Designing a minibinder against shikimate kinase

The starting design is a 63-residue minibinder of three helices, laid against shikimate kinase from a Fulvivirga species. All binding outcomes here are predictions drawn from computed structures of the complex, and nothing is measured.

Target sequence: MTFLPPGKSQNSLDKIFFIGMPGSGKSTLGREVAIEYGLMFLDLDEEIEKRENKTIKEIFEAEGEDYFRQAEKRELEKITLQHPKFLLSTGGGTPCFYDNMTFINAHGLSVFIDVPLDHLIKRLRATDLAQRPKIGIENDLFQQLEITYRERIDIYRKAKIKITGPEITVMDVVTALDLK

Starting design: MTVKELKKKIMKLIAELEKYDKDAEGFFKVVMDVVMFTNDEEILESIAESLEEELEEIEEENQ

Co-folded model of the target and the binder:
Amino acid sequence: MTFLPPGKSQNSLDKIFFIGMPGSGKSTLGREVAIEYGLMFLDLDEEIEKRENKTIKEIFEAEGEDYFRQAEKRELEKITLQHPKFLLSTGGGTPCFYDNMTFINAHGLSVFIDVPLDHLIKRLRATDLAQRPKIGIENDLFQQLEITYRERIDIYRKAKIKITGPEITVMDVVTALDLK
Amino acid sequence: MTVKELKKKIMKLIAELEKYDKDAEGFFKVVMDVVMFTNDEEILESIAESLEEELEEIEEENQ
Repeated sequence: MTFLPPGKSQNSLDKIFFIGMPGSGKSTLGREVAIEYGLMFLDLDEEIEKRENKTIKEIFEAEGEDYFRQAEKRELEKITLQHPKFLLSTGGGTPCFYDNMTFINAHGLSVFIDVPLDHLIKRLRATDLAQRPKIGIENDLFQQLEITYRERIDIYRKAKIKITGPEITVMDVVTALDLK
Repeated sequence: MTVKELKKKIMKLIAELEKYDKDAEGFFKVVMDVVMFTNDEEILESIAESLEEELEEIEEENQ
């Protein structure tokens, strides 16, 4: 039996944040896990697009990176403070900017969906783009993905829960959450 | 081109390419994430050039 201090015990499953690299399946997995716990599922990029009435690409093209990262921070904070219960799938970069990772950990249960880099690359090569040699970007995309992963991994490891594997299932997440 | 201008150009190219290939959304999410995170001008130039070449070829195929 574990005694939990006030402000931590009963809120650990009310607000769940999935973090991790793009292509790790956070949103697909998050939708299924939210169903298991009766939580509203939200995708941060989709919520930004709804607020701005523009796609991420349009926001970035019209306003640039700094604006997008500020919109991302604002929307993360609005969702977290306005909704009592949810599972939020964040963008790959979300935890890495401003005080976002600290904010996430202060308000809920962060879960790092840790798909090994070689498996992420395998998933990308299995897309229809593997049949378009020019878009293959064999020159630098996968190398840059590795650099990005290495620069982000220490932030992701600050998550309260880490689930590692090439094919993470809903049950893997449920098992990890039940041990909390 | 500056890093900021390259990033904006790449986002525009991705938006155009997605008009022709809706099944590539997952791949382009990864490209966008990498592009937003890196400030390496040579990598950004290489990505932009590759996307430009693909868009040109696809537009020729759809004339």

The binder's first helix lies along the target's Lys57, Phe60 and Glu61. Its second helix meets hydrophobic target residues such as Leu129, Leu141 and Leu145 and reaches Phe97 and Arg152. The third runs past the target's Lys134, Ile135 and Ile137. Each mutant is built on the best design so far, the incumbent, and compared with it.

We begin with Phe27Arg + Ser50Trp. The binder's Phe27 sits against the target's Leu129, Ile135 and Leu141, while Ser50 only grazes Lys134 and Ile137. The predicted consequence is weakened binding. Arg27 reaches the target's Thr127 and Leu129 but gives up Ile135 and Leu141. Trp50 gains hydrophobic contacts, apparently too little to offset a charge placed in a nonpolar patch.

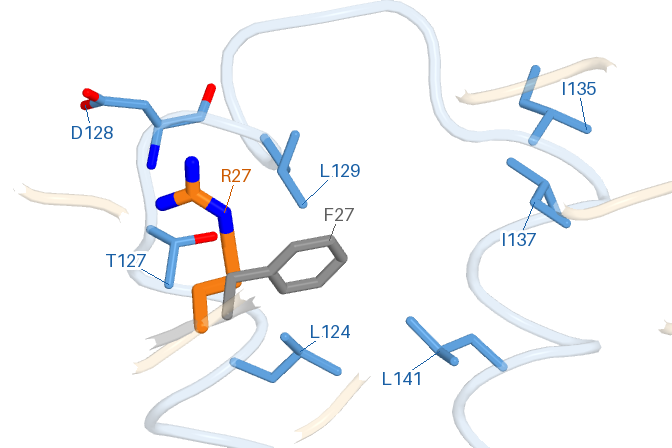
Phe27Arg near the target's Leu129, Ile135 and Leu141, with the old side chain gray, the new one orange and target residues blue. Throughout, dashed lines are the polar contacts of just the one model drawn; only those that persist from model to model count as bonds in the text.

Next is Lys7Phe + Glu61Leu. The binder's Lys7 rests on the target's Phe60 and forms a salt bridge with Glu65; the binder's own Glu61 has no steady contact. Swapping these in is expected to leave a far weaker binder. No reliable pose emerges. The lost salt bridge is a plausible cause, though either substitution could be responsible.

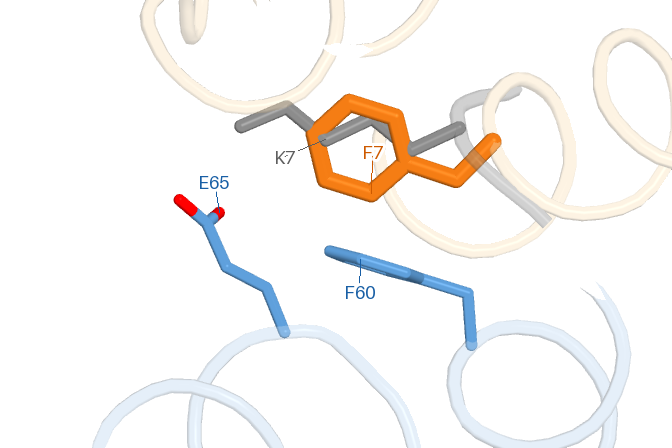
Lys7Phe beside the target's Phe60 and Glu65.

Met11Gln + Phe27Ile changes the binder's methionine on target Phe60 and its ring among Leu129, Ile135 and Leu141. With these applied, predicted binding is greatly reduced. The model cannot place the binder with confidence. Glutamine is more polar and isoleucine smaller than what each replaces, so both hydrophobic contacts may suffer.

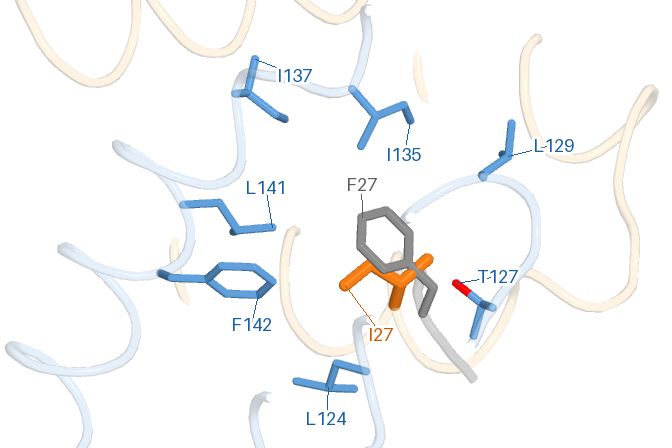
Phe27Ile among the target's Leu129, Ile135 and Leu141.

Met11Tyr + Phe27Met alters the same binder positions, facing target Phe60 and the Leu129 patch. Once these are made, the modeled interaction is severely undermined, again with no dependable pose. Flexible methionine may fill the patch less well than a ring, or tyrosine may crowd the target's Phe60.

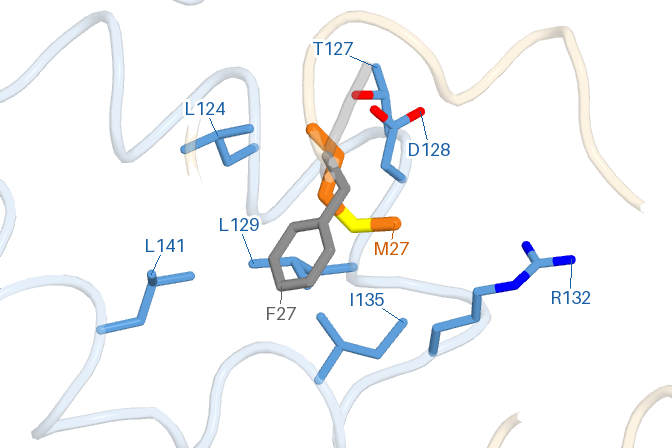
Phe27Met with the target's Leu129, Ile135 and Leu141.

In Leu17Met + Ile58His, the original binder residues only brush the target's Ile135 and Arg132, respectively. The pair is predicted to leave complex formation about unaffected. Neither new side chain holds a steady contact, and there was probably little to lose. The starting design remains the incumbent.

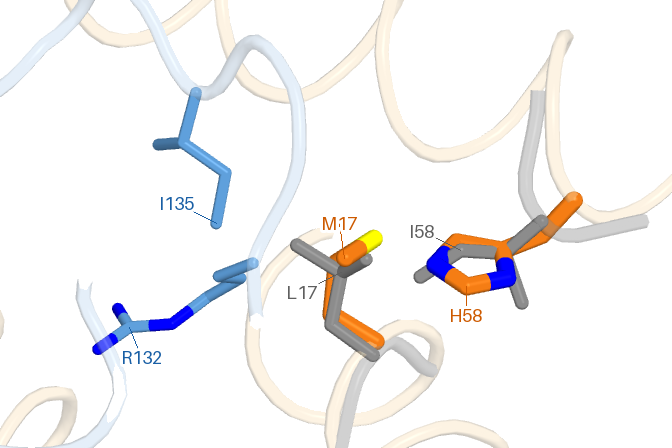
Ile58His and Leu17Met near the target's Arg132 and Ile135.

Met11Tyr + Ser46Asp replaces the binder's methionine on target Phe60 and a serine skimming Asp140. The computed consequence is weaker binding. Tyr11 still lies on the target's Phe60, but the binder's Lys7 slips off that ring, and Asp46 brings negative charge close to target Asp140. Crowding and repulsion may both contribute. Since Tyr11 permits a pose here, Phe27Met probably shared in the earlier, larger loss.

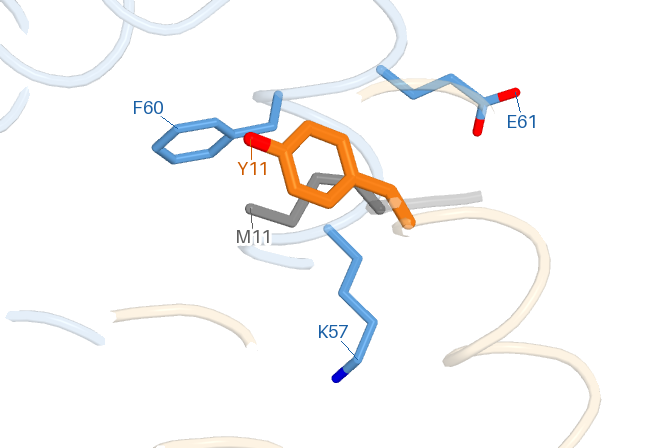
Met11Tyr beside the target's Lys57, Phe60 and Glu61.

Now take Lys12Tyr + Met36Arg. The binder's Lys12 leans on target Glu61, and Met36 on Phe60 and Phe68. This mutant is expected to be a weaker binder. Tyr12 keeps the contact with the target's Glu61. Arg36 stays on both rings and forms a salt bridge with target Asp45, but also comes near the positive Arg69. The new ion pair may not repay the cost of a charge among aromatic rings and beside a like charge.

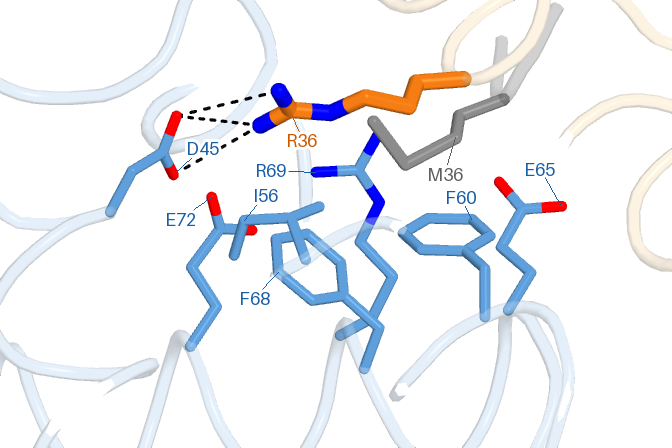
Met36Arg among the target's Asp45, Phe60, Phe68 and Arg69.

Lys12Arg + Phe37Trp changes the binder's lysine on target Glu61 and the ring lodged among Phe97, Thr148, Glu151 and Arg152. With these applied, predicted binding is greatly enhanced, and this mutant becomes the incumbent. Arg12 forms a salt bridge with the target's Glu61. Trp37 keeps the old contacts, extends to target Cys96 and hydrogen bonds to Glu151. The larger indole, with its NH donor, seems suited to this partly polar pocket, although the two substitutions share the credit.

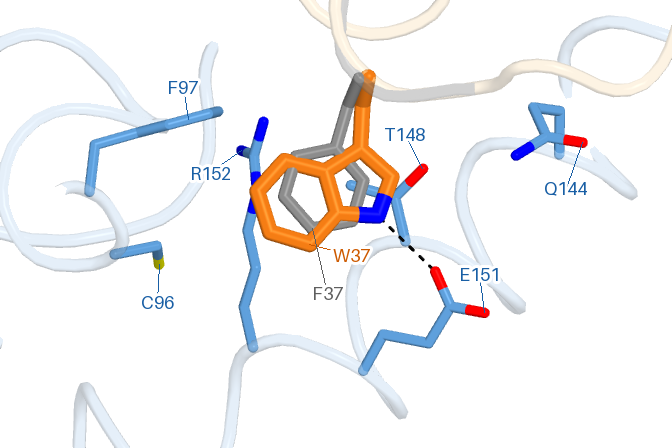
Phe37Trp among the target's Cys96, Phe97, Thr148, Glu151 and Arg152.

In Glu42Gly + Glu57Met, the binder's Glu42 has no steady contact and its Glu57 now only grazes target Lys134. Once these are made, the modeled interaction is essentially preserved. Gly42 remains out of contact and Met57 lies against the target's Lys134, a peripheral contact that appears to add little.

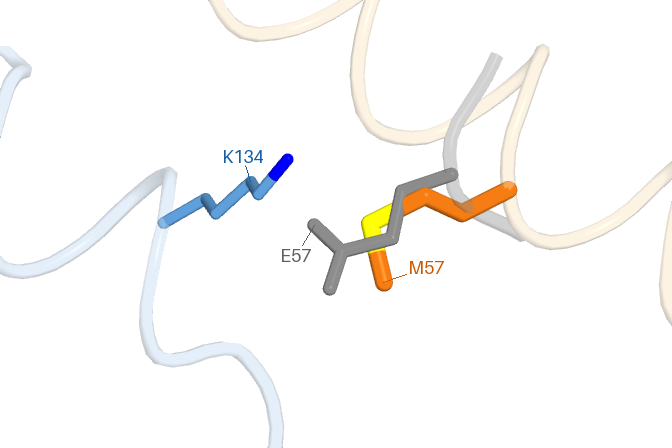
Glu57Met beside the target's Lys134.

Lys8Thr + Arg12Trp replaces two binder residues resting on target Glu61, the arginine with a salt bridge. The pair is predicted to leave complex formation about unchanged. Thr8 still touches the target's Glu61, and Trp12 makes a backbone hydrogen bond with it. The salt bridge thus seems dispensable, hinting that Trp37 supplied much of the earlier gain.

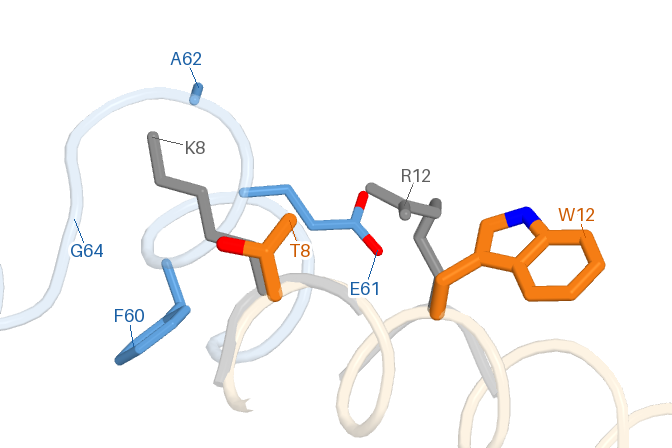
Lys8Thr and Arg12Trp around the target's Glu61.

Next comes Arg12Glu + Asp33Thr. The binder's Arg12 pairs with target Glu61, while Asp33 touches Pro22 and pairs with Arg152. The predicted consequence is sharply weakened binding, and no trustworthy pose is found. Glu12 would face a like charge and Thr33 cannot form a salt bridge, so either could account for the loss.

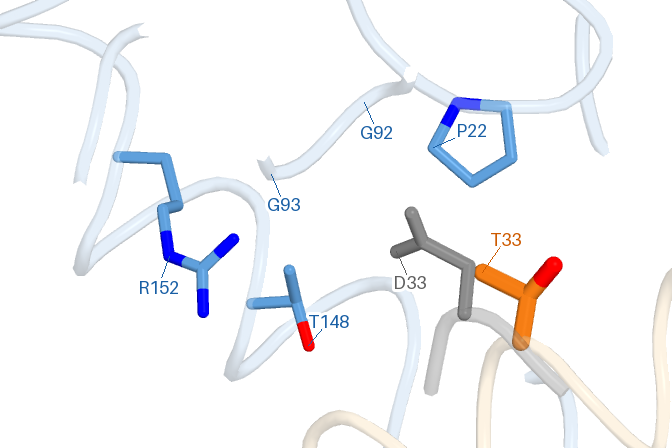
Asp33Thr near the target's Pro22 and Arg152.

Ile43Phe + Ile47Thr lies on the binder's third helix. In the incumbent, Ile43 contacts target Gln144 and Ile47 only just reaches Asp140. Swapping these in is expected to give a stronger binder, and this mutant becomes the incumbent. Phe43 spreads across the target's Asp140, Leu141 and Gln144, Thr47 settles on Ile137, and the binder's Asp40 gains a hydrogen bond to Gln144. A larger residue beside a smaller one may seat the helix more closely, but neither is tested alone.

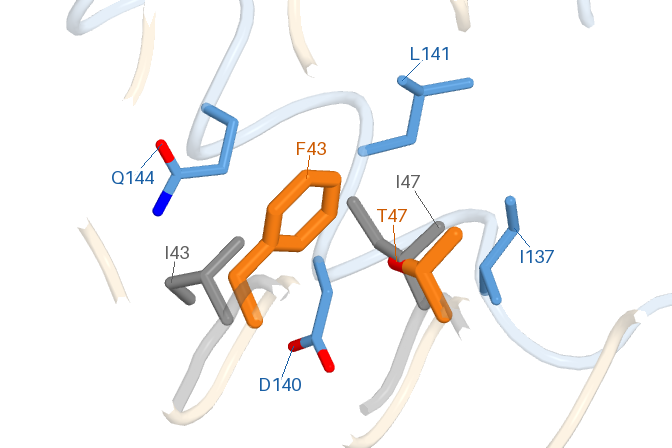
Ile43Phe and Ile47Thr facing the target's Ile137, Asp140, Leu141 and Gln144.

In Lys8Arg + Ser50Ala, the binder's Lys8 rests on target Glu61 and Ser50 skims Gly136 and Ile137. With these applied, predicted binding is maintained. Arg8 adds a hydrogen bond to the backbone of target Glu63, and Ala50 stays as marginal as the serine. The extra bond may gain little because water competes for such groups.

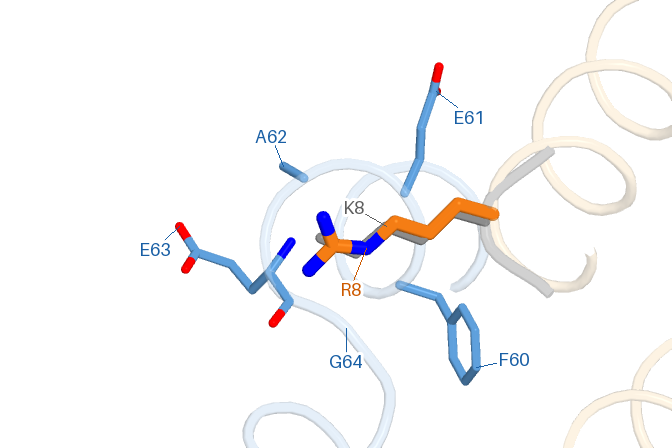
Lys8Arg near the target's Glu61 and Glu63.

Ala24Leu + Ser46Lys changes binder residues in faint contact, Ala24 with target Arg132 and Ser46 with Ile137 and Asp140. Once these are made, the computed interaction is much as before. Leu24 lies against the target's Asp128, Arg132 and Ile135, and the nearby binder backbone hydrogen bonds to Asp128, while Lys46 stays marginal. The contacts do not explain why no gain follows.

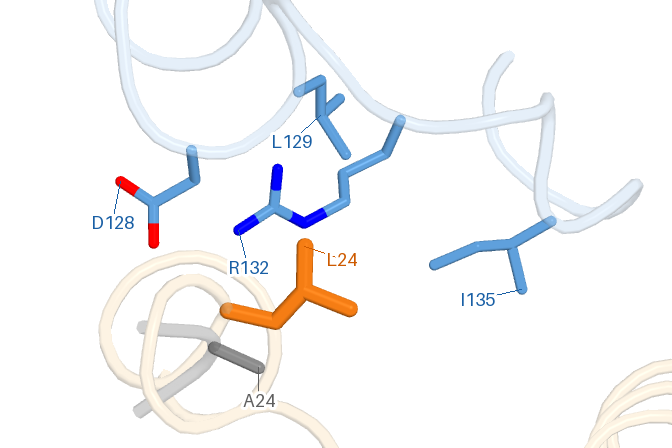
Ala24Leu among the target's Asp128, Arg132 and Ile135.

For Val31Leu + Glu54His, the binder's Val31 sits on target Leu141 and Glu54 on Ile135. The pair is predicted to have little effect on complex formation. Leu31 adds the target's Ile137, and His54 keeps Ile135. Both substitutions retain the existing packing, which probably explains the tolerance.

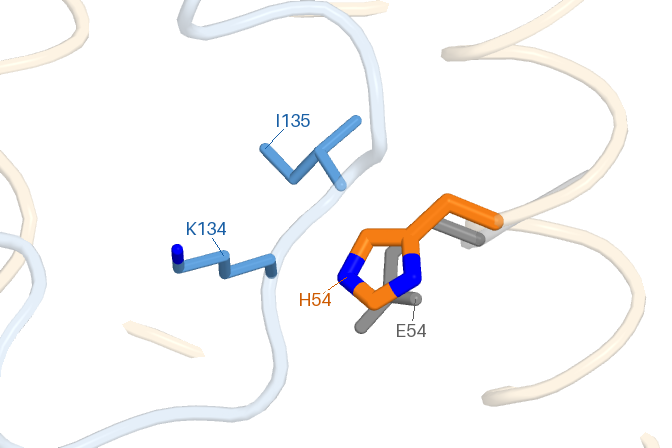
Glu54His beside the target's Lys134 and Ile135.

In Asp21Glu + Met32Ala, the binder's Asp21 forms a salt bridge with target Arg132, and Met32 lies on Ile56 and Lys57. The modeled consequence is preserved binding. Glu21 keeps the bridge and also reaches the target's Leu129, whereas Ala32 all but loses contact. Either the changes offset each other or the methionine contributes little.

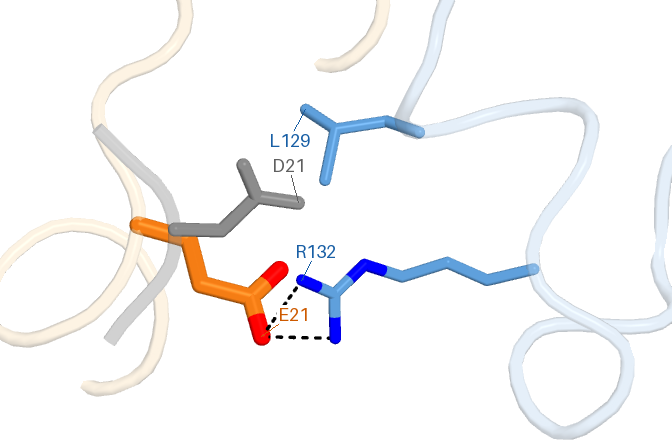
Asp21Glu with the target's Leu129 and Arg132.

Met32Ala + Glu54His again removes the binder's methionine from target Ile56 and Lys57, along with the glutamate on Ile135. This mutant is expected to be about as good a binder as the incumbent. Ala32 only brushes the target's Lys57, and His54 rests on Lys134 and Ile135. Tolerance of alanine with two different partners suggests that Met32 matters little.

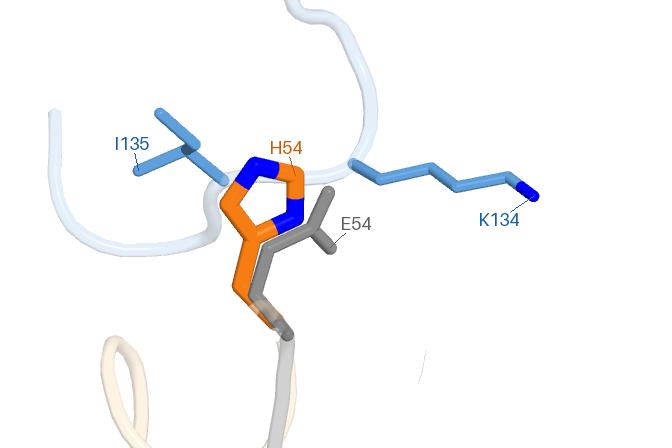
Glu54His next to the target's Lys134 and Ile135.

Arg12Asp + Thr38Phe replaces the binder's arginine on target Glu61 and a loop threonine hydrogen bonded to Gln144. With these applied, predicted binding is greatly reduced. Asp12 puts negative charge beside the target's Glu61. Phe38 covers target Gln144, Ile147 and Thr148, but the hydrogen bonds to Gln144 from binder positions 38 and 40 disappear, and Phe43 leaves Leu141. Repulsion and disturbed packing probably combine.

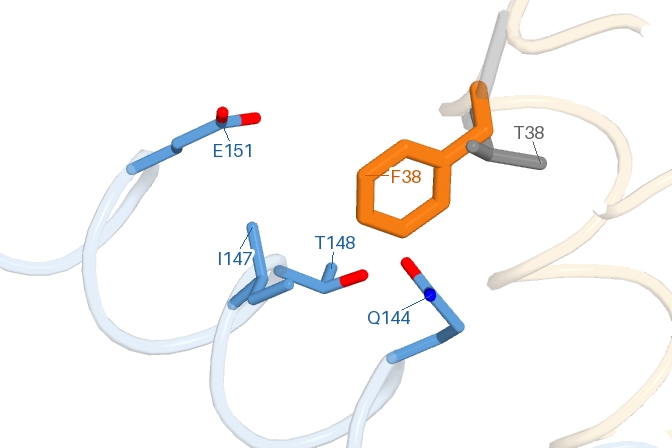
Thr38Phe near the target's Gln144, Ile147 and Thr148.

The best design overall is therefore Lys12Arg + Phe37Trp + Ile43Phe + Ile47Thr, with a confidently modeled interface and far stronger predicted binding than the start.

Final design: MTVKELKKKIMRLIAELEKYDKDAEGFFKVVMDVVMWTNDEEFLESTAESLEEELEEIEEENQ

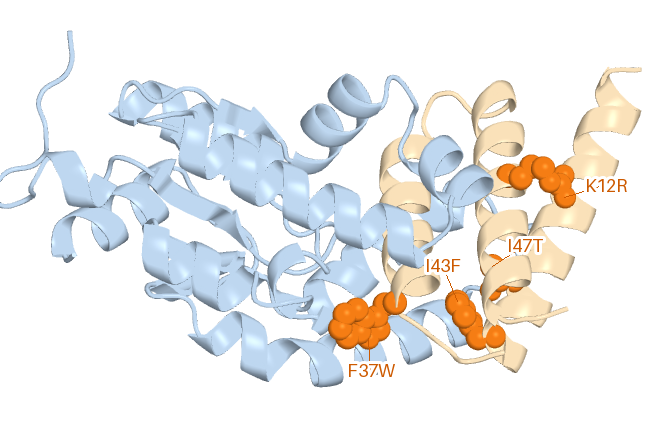
The whole final complex, with the target pale blue, the binder pale orange and side chains that differ from the start as orange spheres.

Although paired substitutions leave individual roles uncertain, the predictions favor a hydrophobic second helix with aromatic anchors: Phe27 in the target's Leu129, Ile135 and Leu141 patch, and Trp37 by its Phe97 and Glu151. They also favor Phe43 with Thr47 on the binder's third helix, and Met11 and Met36 against target Phe60. Around these, the best design keeps polar partners: binder Lys7 for target Glu65, Asp33 for Arg152, and Thr38 and Asp40 for Gln144.

Binder position 12 accepts arginine or tryptophan, but both mutants with an acid there, facing target Glu61, fare far worse. The predictions also discourage an acid beside target Asp140, arginine at binder positions 27 and 36, and a bulky ring at 38. Binder positions 8, 32, 54 and 57 appear forgiving, and extra contacts along the edge of the interface bring no clear predicted gain.